The target, a DUF6527 family protein from Acinetobacter (possibly a single domain of it): MKVQDFDGWYEHKCPGCNELHFIAVDEPFENGQQWTFNRDVNKPTFSPSINIVGKCHYFIKDGFIQYCSDSKHELAGQTIELPDMG

The starting binder, a nanobody: QVQLQESGGGLVQAGSSLRLACAATGSIFNIFIEGWYRQAPGKQRGMVAIISRRGKTRYADSVKGRFTISRDNAKNTVYLQMNSLKPEDTATYYCHAIDVSPTAAHYIQIPYWGQGTQVTVSS

Here is the predicted structure of the unmutated complex.
Amino acid sequence: MKVQDFDGWYEHKCPGCNELHFIAVDEPFENGQQWTFNRDVNKPTFSPSINIVGKCHYFIKDGFIQYCSDSKHELAGQTIELPDMG
Amino acid sequence: QVQLQESGGGLVQAGSSLRLACAATGSIFNIFIEGWYRQAPGKQRGMVAIISRRGKTRYADSVKGRFTISRDNAKNTVYLQMNSLKPEDTATYYCHAIDVSPTAAHYIQIPYWGQGTQVTVSS
């Protein structure tokens, strides 16, 4: 599986940052903000984009991570398949 | 701005215990996930243990049953109790926190890392 639930946050590996990132799906922020998720852990789609300040900005669609060009790593602007969690 | 300060590292014999602490200070509003990561020389930084805002925990397989992560919300401090230490646990241990902007039209994460504390386990 490419994403794994952690207490309402879904985590995934980020090849560009070489670390785990977390997406708030089932724990909304105080302003009510939360991500939609297609509930497919093998071909995940999240909406909208994920923006980690100063580090990484991307979309996840159908099991692929689509890096925005403003990401701060070598994979900026590229689309790659998400690695399996484990 | 959040500042993370680790303490409790050191040189110990195999089979010993250590307790790491990570104190968070500054403008602490919306920290949702905190954790301990470690990096040995020549290796990638890896997750050791994480704890959610609501208290759920997860551990790397290599530390399950030996390490316990916990939080003291009154002190804004996260602990890692490390029992039955092995030479393979030798690494620099880093505290990590995810703070979240309360106002953005898009999800915005602000990651914070401590400077690290060395744990060395001799055989």

The site centred on the target's Phe6, Trp9 and Phe22, aromatic strand residues covered by the binder's Phe32 and Ile33 in CDR1, Ile50 in CDR2 and Ile98 in CDR3. At one edge, binder Arg54 formed a salt bridge with target Asp7. CDR3 also reached the target loop carrying Phe29 and Trp35, and paired backbone to backbone with target Asn51 and Val53. Numbering runs sequentially along each chain, without an antibody scheme. Every structure and every effect on binding here was computed rather than measured.

Ala105Tyr/Tyr107Asn was predicted to be tolerated, leaving the starting design as the baseline, the best so far on which each mutant was built. Binder Tyr107 had rested against target Gln33 and Trp35. Asparagine kept the Trp35 contact and paired its backbone with target Ser49 and Asn51, while the backbone of binder Tyr105 also bonded to Ser49. The new hydrogen bonds may have offset the lost ring.

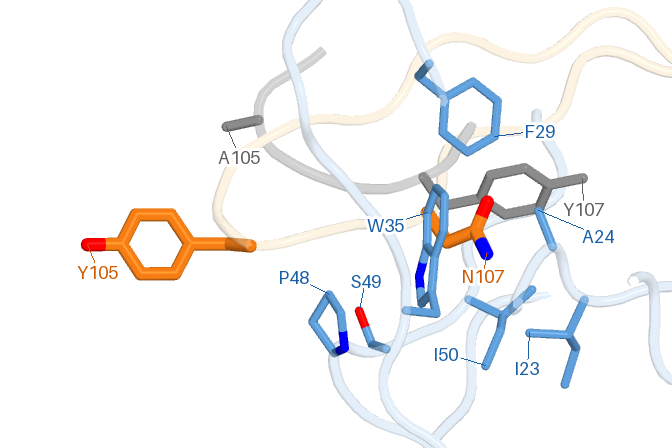
Tyr107Asn and Ala105Tyr near target Trp35, Pro48 and Ser49, with old side chains in gray, new ones in orange and target residues in blue. Here and below, any dashes link polar atoms that lie close in one sampled model; the description keeps to bonds found in a majority of the models.

Thr57Ser/Ile98Leu made no appreciable predicted difference and was not kept. Binder position 57 only grazed target Phe6 with either side chain. Leucine at 98 gave up isoleucine's contact with target Phe22, while binder Asn30 met target Glu30, so that piece of hydrophobic packing appeared dispensable here.

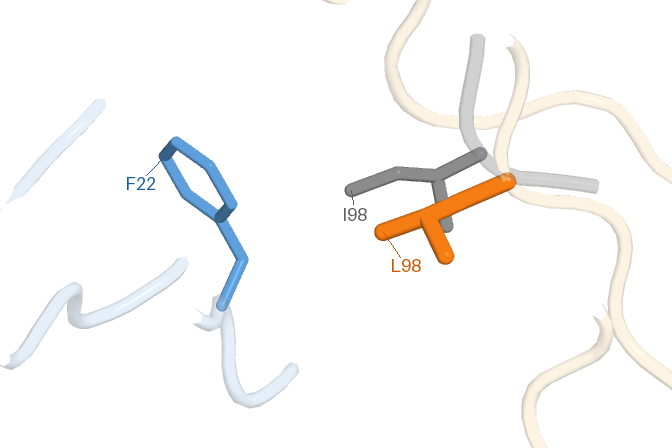
Ile98Leu beside target Phe22.

Arg58Glu/Val100Tyr brought a predicted gain and became the baseline. Tyrosine kept valine's contact with target Phe29 and reached on to Asn31, packing against it and forming a hydrogen bond. Binder Gln44 also met target Asn18. The charge reversal at 58 looked less attractive: it retained packing on target Phe6, but lost a hydrogen bond to the Asp5 backbone and replaced a salt bridge to Glu11 with neighbouring like charges. The contacts suggested tyrosine as the source of the gain, though neither edit was tested alone.

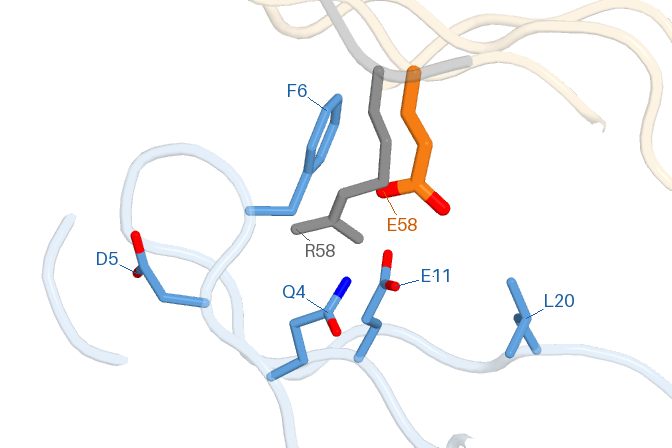
Arg58Glu among target Gln4, Asp5, Phe6 and Glu11.

Tyr107His/Gln109Tyr was predicted to be damaging. Tyrosine at 109 added packing against target Trp35 and Ile50, but the backbone pairing with target Val53 disappeared. The smaller histidine at 107 no longer touched target Gln34, and binder Tyr100 let go of target Asn31. The extra packing may not have paid for this loosening along CDR3.

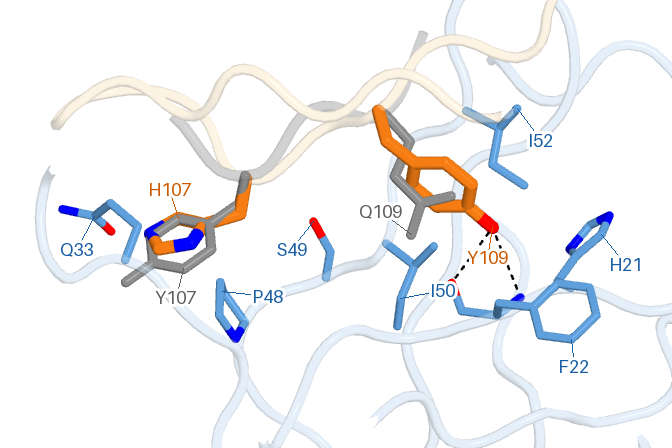
Gln109Tyr and Tyr107His with target Phe22, Gln33, Pro48, Ile50 and Ile52.

With Ile33Thr/Pro111Trp, predicted binding stayed about level and the baseline stood. Threonine surrendered isoleucine's packing on target Phe6, Trp9 and Phe22. Tryptophan, however, spread across target Glu19, His21, Ile52 and Lys55, where proline had touched only Ile52, and binder Arg45 gained a salt bridge to Glu19. A loss in one place and a gain in another could have cancelled.

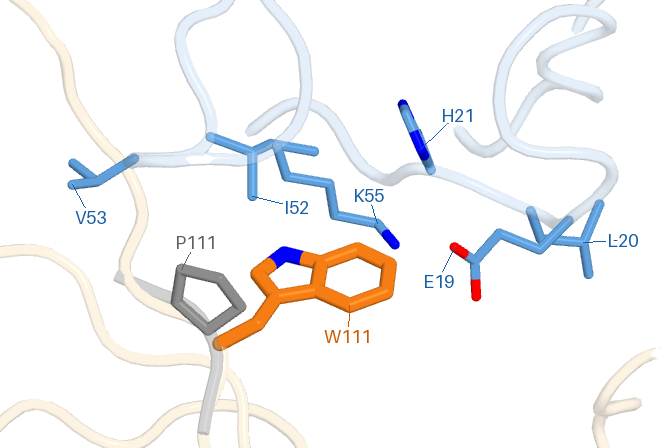
Pro111Trp against target Glu19, His21, Ile52 and Lys55.

Arg54Ile/Glu58Val produced a large predicted loss. Binder Arg54 had held target Asp7 through packing, a salt bridge and a hydrogen bond to its backbone, whereas isoleucine scarcely reached it. Valine at 58 removed the like charge near target Glu11 and added contact with target Leu20. Since both of those changes looked benign, the missing arginine was the likelier cause.

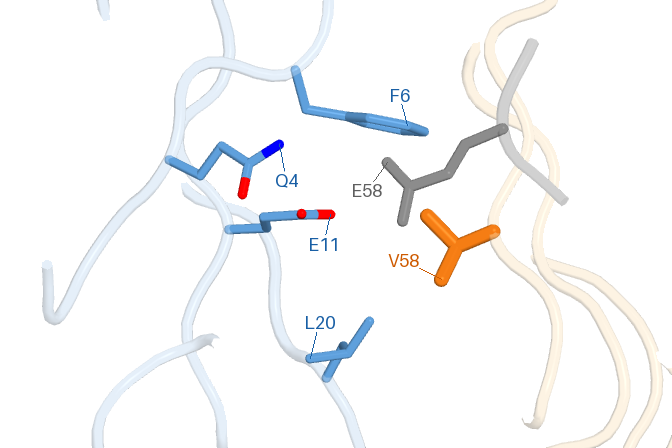
Glu58Val near target Phe6, Glu11 and Leu20.

Ile50Met/Pro111Leu was predicted to be tolerated, without displacing the baseline. Methionine covered target Phe6 and Phe22 as isoleucine had, suggesting some latitude in hydrophobic shape there. Leucine kept the contact with target Ile52 and extended to Lys55, while binder Tyr100 lost its hold on target Asn31.

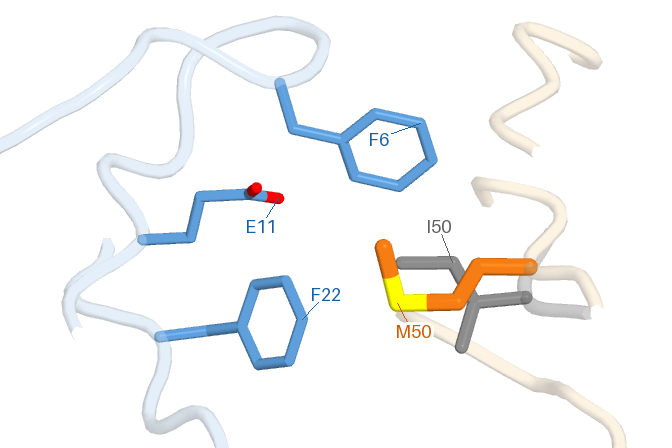
Ile50Met with target Phe6, Glu11 and Phe22.

For His106Pro/Tyr107Gln, the result was a predicted loss. Proline lacked histidine's hydrogen bond to target Gln33. Glutamine stayed on target Trp35 and Pro48 and gained backbone pairing with Asn51, but abandoned Gln33 and Gln34. Binder Ile98 also left target Phe22, and binder Tyr100 left target Asn31, so the disturbance seemed to spread along the loop.

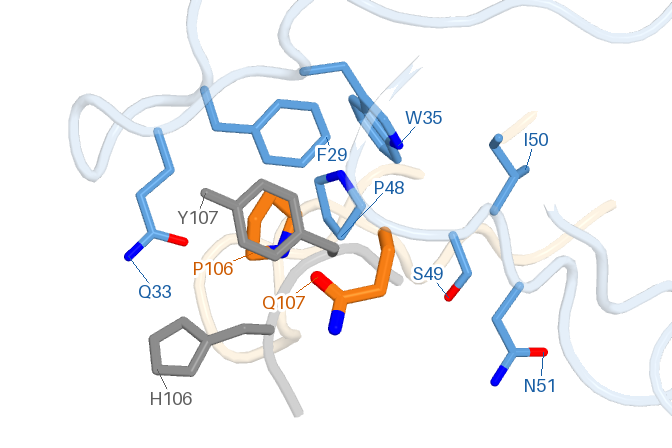
Tyr107Gln and His106Pro near target Gln33, Trp35, Pro48 and Asn51.

The Tyr100Phe/Ile110Thr mutant was predicted to be damaging. Without the hydroxyl, the ring at 100 lost its hydrogen bond to target Asn31 and lay against Phe29, Gln33 and Trp35. Binder position 110 only brushed target Val53 before and after. Tolerated mutants had also lost the Asn31 bond, so the contacts did not fully explain this result.

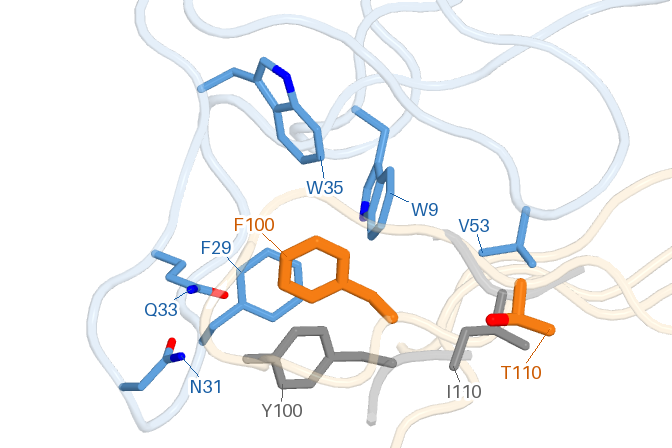
Tyr100Phe and Ile110Thr with target Phe29, Asn31, Trp35 and Val53.

Arg54Gly/Ile108Lys gave a predicted loss. Glycine made a backbone hydrogen bond to target Asp7 but could not replace the salt bridge, and neighbouring binder Arg53 lost its own bridge to target Glu27. Lysine lay against target Asn51 and Val53 just as isoleucine had, so the visible damage was mainly around CDR2.

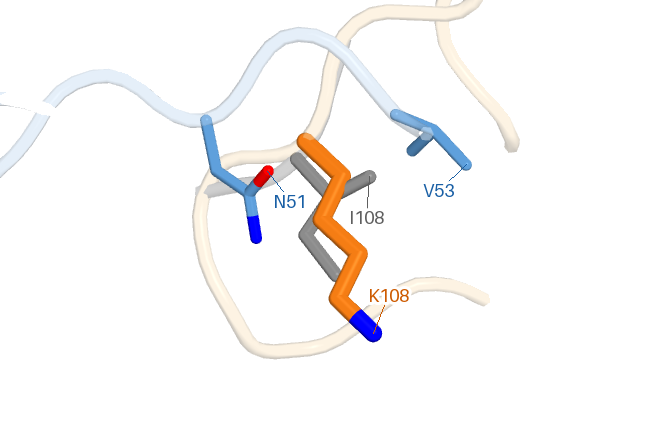
Ile108Lys beside target Asn51 and Val53.

Gln109Tyr/Pro111Asp was predicted to be advantageous and was carried forward. This time binder Tyr109 preserved the backbone pairing with both Asn51 and Val53 of the target, along with the hydrogen bond to the Phe22 backbone, while adding packing on Phe29 and Trp35. Aspartate formed a salt bridge with target Lys55 despite lying near Glu19. The binder's framework joined in, with Met47 on target Leu20 and Trp113 on target Glu19. The same tyrosine had appeared in a damaging pair with Tyr107His, so the accompanying edit evidently mattered.

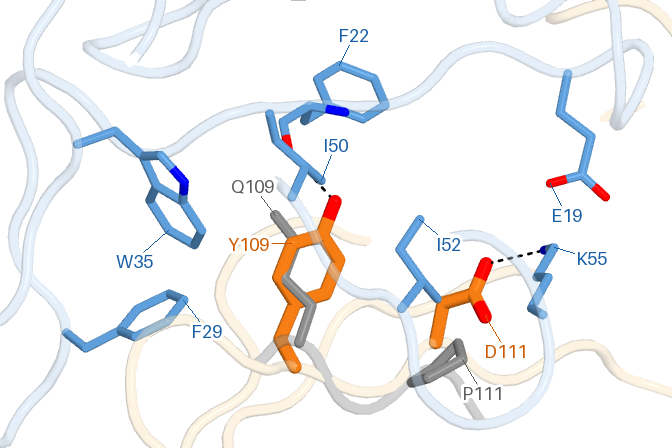
Gln109Tyr and Pro111Asp among target Glu19, Phe22, Phe29, Trp35 and Lys55.

Arg54Phe/Ile98Leu was predicted to be severely damaging. Phenylalanine still touched target Asp7, but offered neither the salt bridge nor the hydrogen bond, and lost contact with target Glu27. Leucine kept target Phe22 but lost Trp9. Because Ile98Leu had been tolerated in an earlier background, the likeliest reading was that bulk at 54 could not stand in for arginine's charge and hydrogen bonding.

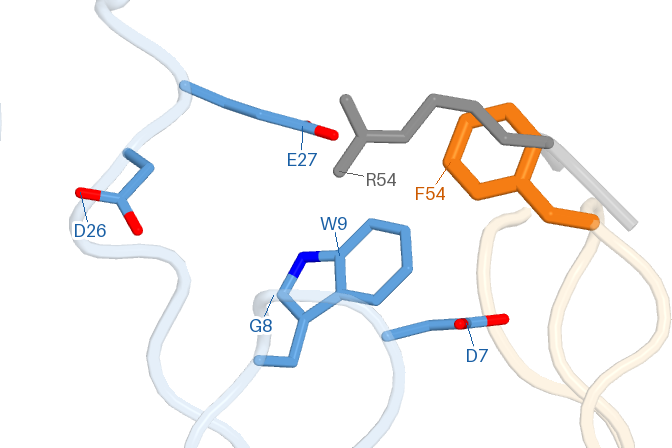
Arg54Phe near target Asp7, Trp9 and Glu27.

Lys56Val/Ala104Asp left predicted binding essentially unchanged and was set aside. Valine kept contact with target Asp7 but not Phe6. The backbone of binder Asp104 bonded to target Asn31, while that of binder Tyr107 released target Gln33. Unlike Arg54, the binder's Lys56 had made no salt bridge to Asp7, which may explain why its charge could be spared.

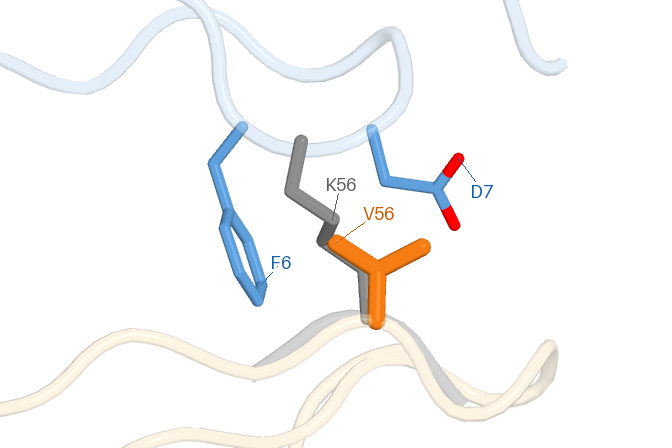
Lys56Val beside target Phe6 and Asp7.

Tyr100Leu/His106Pro was predicted to be tolerated, and the baseline stayed. Leucine retained packing on target Phe29 without reaching Asn31, and binder position 106 hardly touched target Gln33 either way. This was further reason to think that the hydrogen bond from binder Tyr100 was optional.

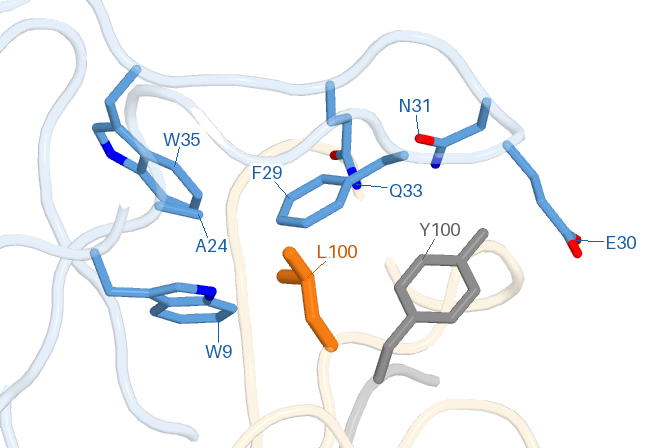
Tyr100Leu with target Phe29, Asn31 and Trp35.

From Tyr107Val/Asp111Tyr came a large predicted loss. Valine touched target Phe29 and Trp35 but gave up Gln33, Gln34 and Pro48, while tyrosine at 111 traded the salt bridge with target Lys55 for broader packing. The nanobody shifted on the site, taking its Phe32 off target Glu27 and Phe29 and its Ile33 off target Trp9. Changing both CDR3 footholds at once may have unsettled the whole arrangement.

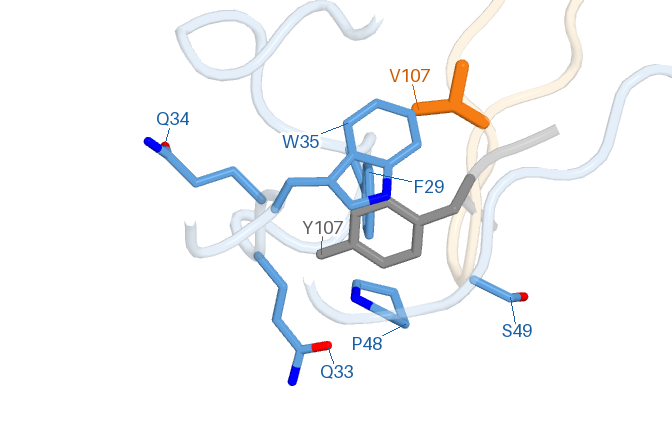
Tyr107Val among target Phe29, Gln33, Gln34, Trp35 and Pro48.

Thr57Asp/Ile108Glu yielded a predicted gain and became the new baseline. Glutamate preserved the packing on target Asn51 and Val53 and added a hydrogen bond to Asn51, whose amide is a natural partner for a carboxylate. Aspartate at 57 remained at the fringe of target Phe6, and some packing elsewhere lapsed, including binder Tyr109 on target Trp35. The new bond was a plausible explanation, although the edits were not separated.

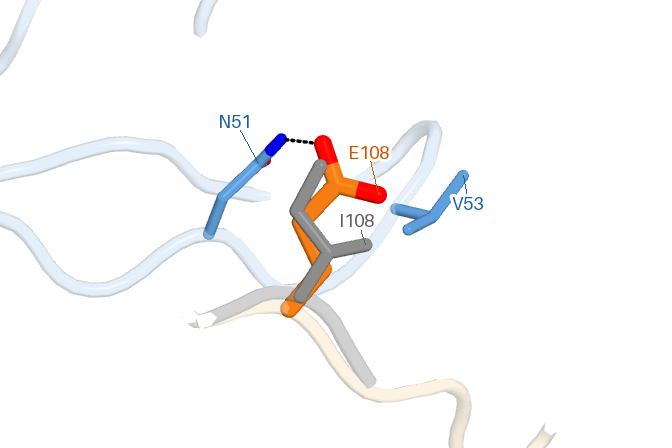
Ile108Glu beside target Asn51 and Val53.

Ile51Trp/Ile110Met was predicted to be damaging. Binder position 51 still only skimmed target Phe6, methionine lay on target Val53 as isoleucine had, and binder Tyr109 and Asp111 even gained packing. The interface contacts did not account for the loss.

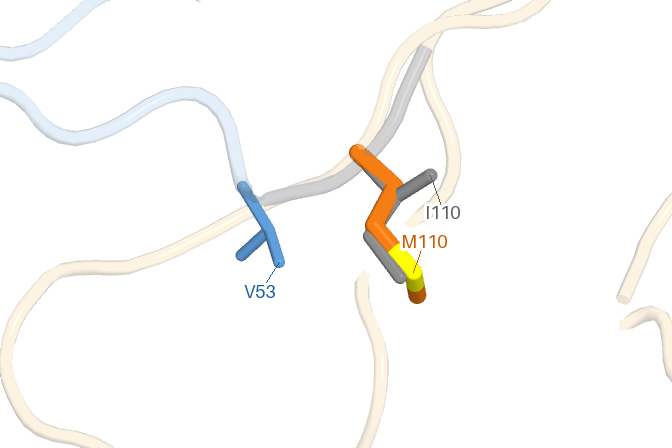
Ile110Met against target Val53.

The best design overall carried Thr57Asp/Arg58Glu/Val100Tyr/Ile108Glu/Gln109Tyr/Pro111Asp, with a large predicted gain over the start and a confidently modelled interface. Its sequence was: QVQLQESGGGLVQAGSSLRLACAATGSIFNIFIEGWYRQAPGKQRGMVAIISRRGKDEYADSVKGRFTISRDNAKNTVYLQMNSLKPEDTATYYCHAIDYSPTAAHYEYIDYWGQGTQVTVSS

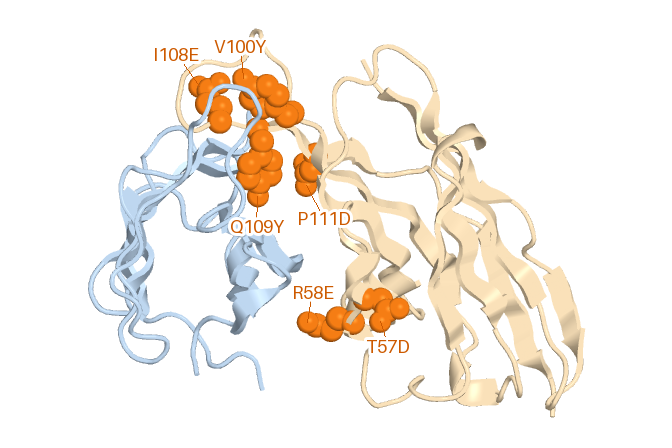
The whole final complex, with the target in pale blue, the binder in pale orange and the side chains that differ from the start as orange spheres.

Taken together, the predictions favored a binder that covered the target's Phe6, Trp9 and Phe22 with hydrophobic side chains at 32, 33, 50 and 98, with some freedom in their identity, and surrounded that core with well-placed polar groups. The clearest preference was for arginine at binder position 54, facing target Asp7. Every mutant that replaced it suffered a predicted loss, although each carried a second edit.

In CDR3, the predictions favored intact backbone pairing with target Asn51 and Val53. Around it, the preferred binder had tyrosine or leucine at 100 against target Phe29, tyrosine at 107 across target Gln33, Trp35 and Pro48, and glutamate at 108 bonded to target Asn51. Tyrosine at 109 was favored in combination with aspartate at 111, opposite target Lys55. The binder's Asp57 and Glu58 arrived in advantageous pairs, but their own worth remained unresolved.

The changes to avoid, besides removing binder Arg54, were those that shrank Tyr107, which was tolerated only as asparagine alongside Ala105Tyr. Binder Ile110 also deserved caution: despite its modest contact with target Val53, both mutants that replaced it were predicted to be damaging.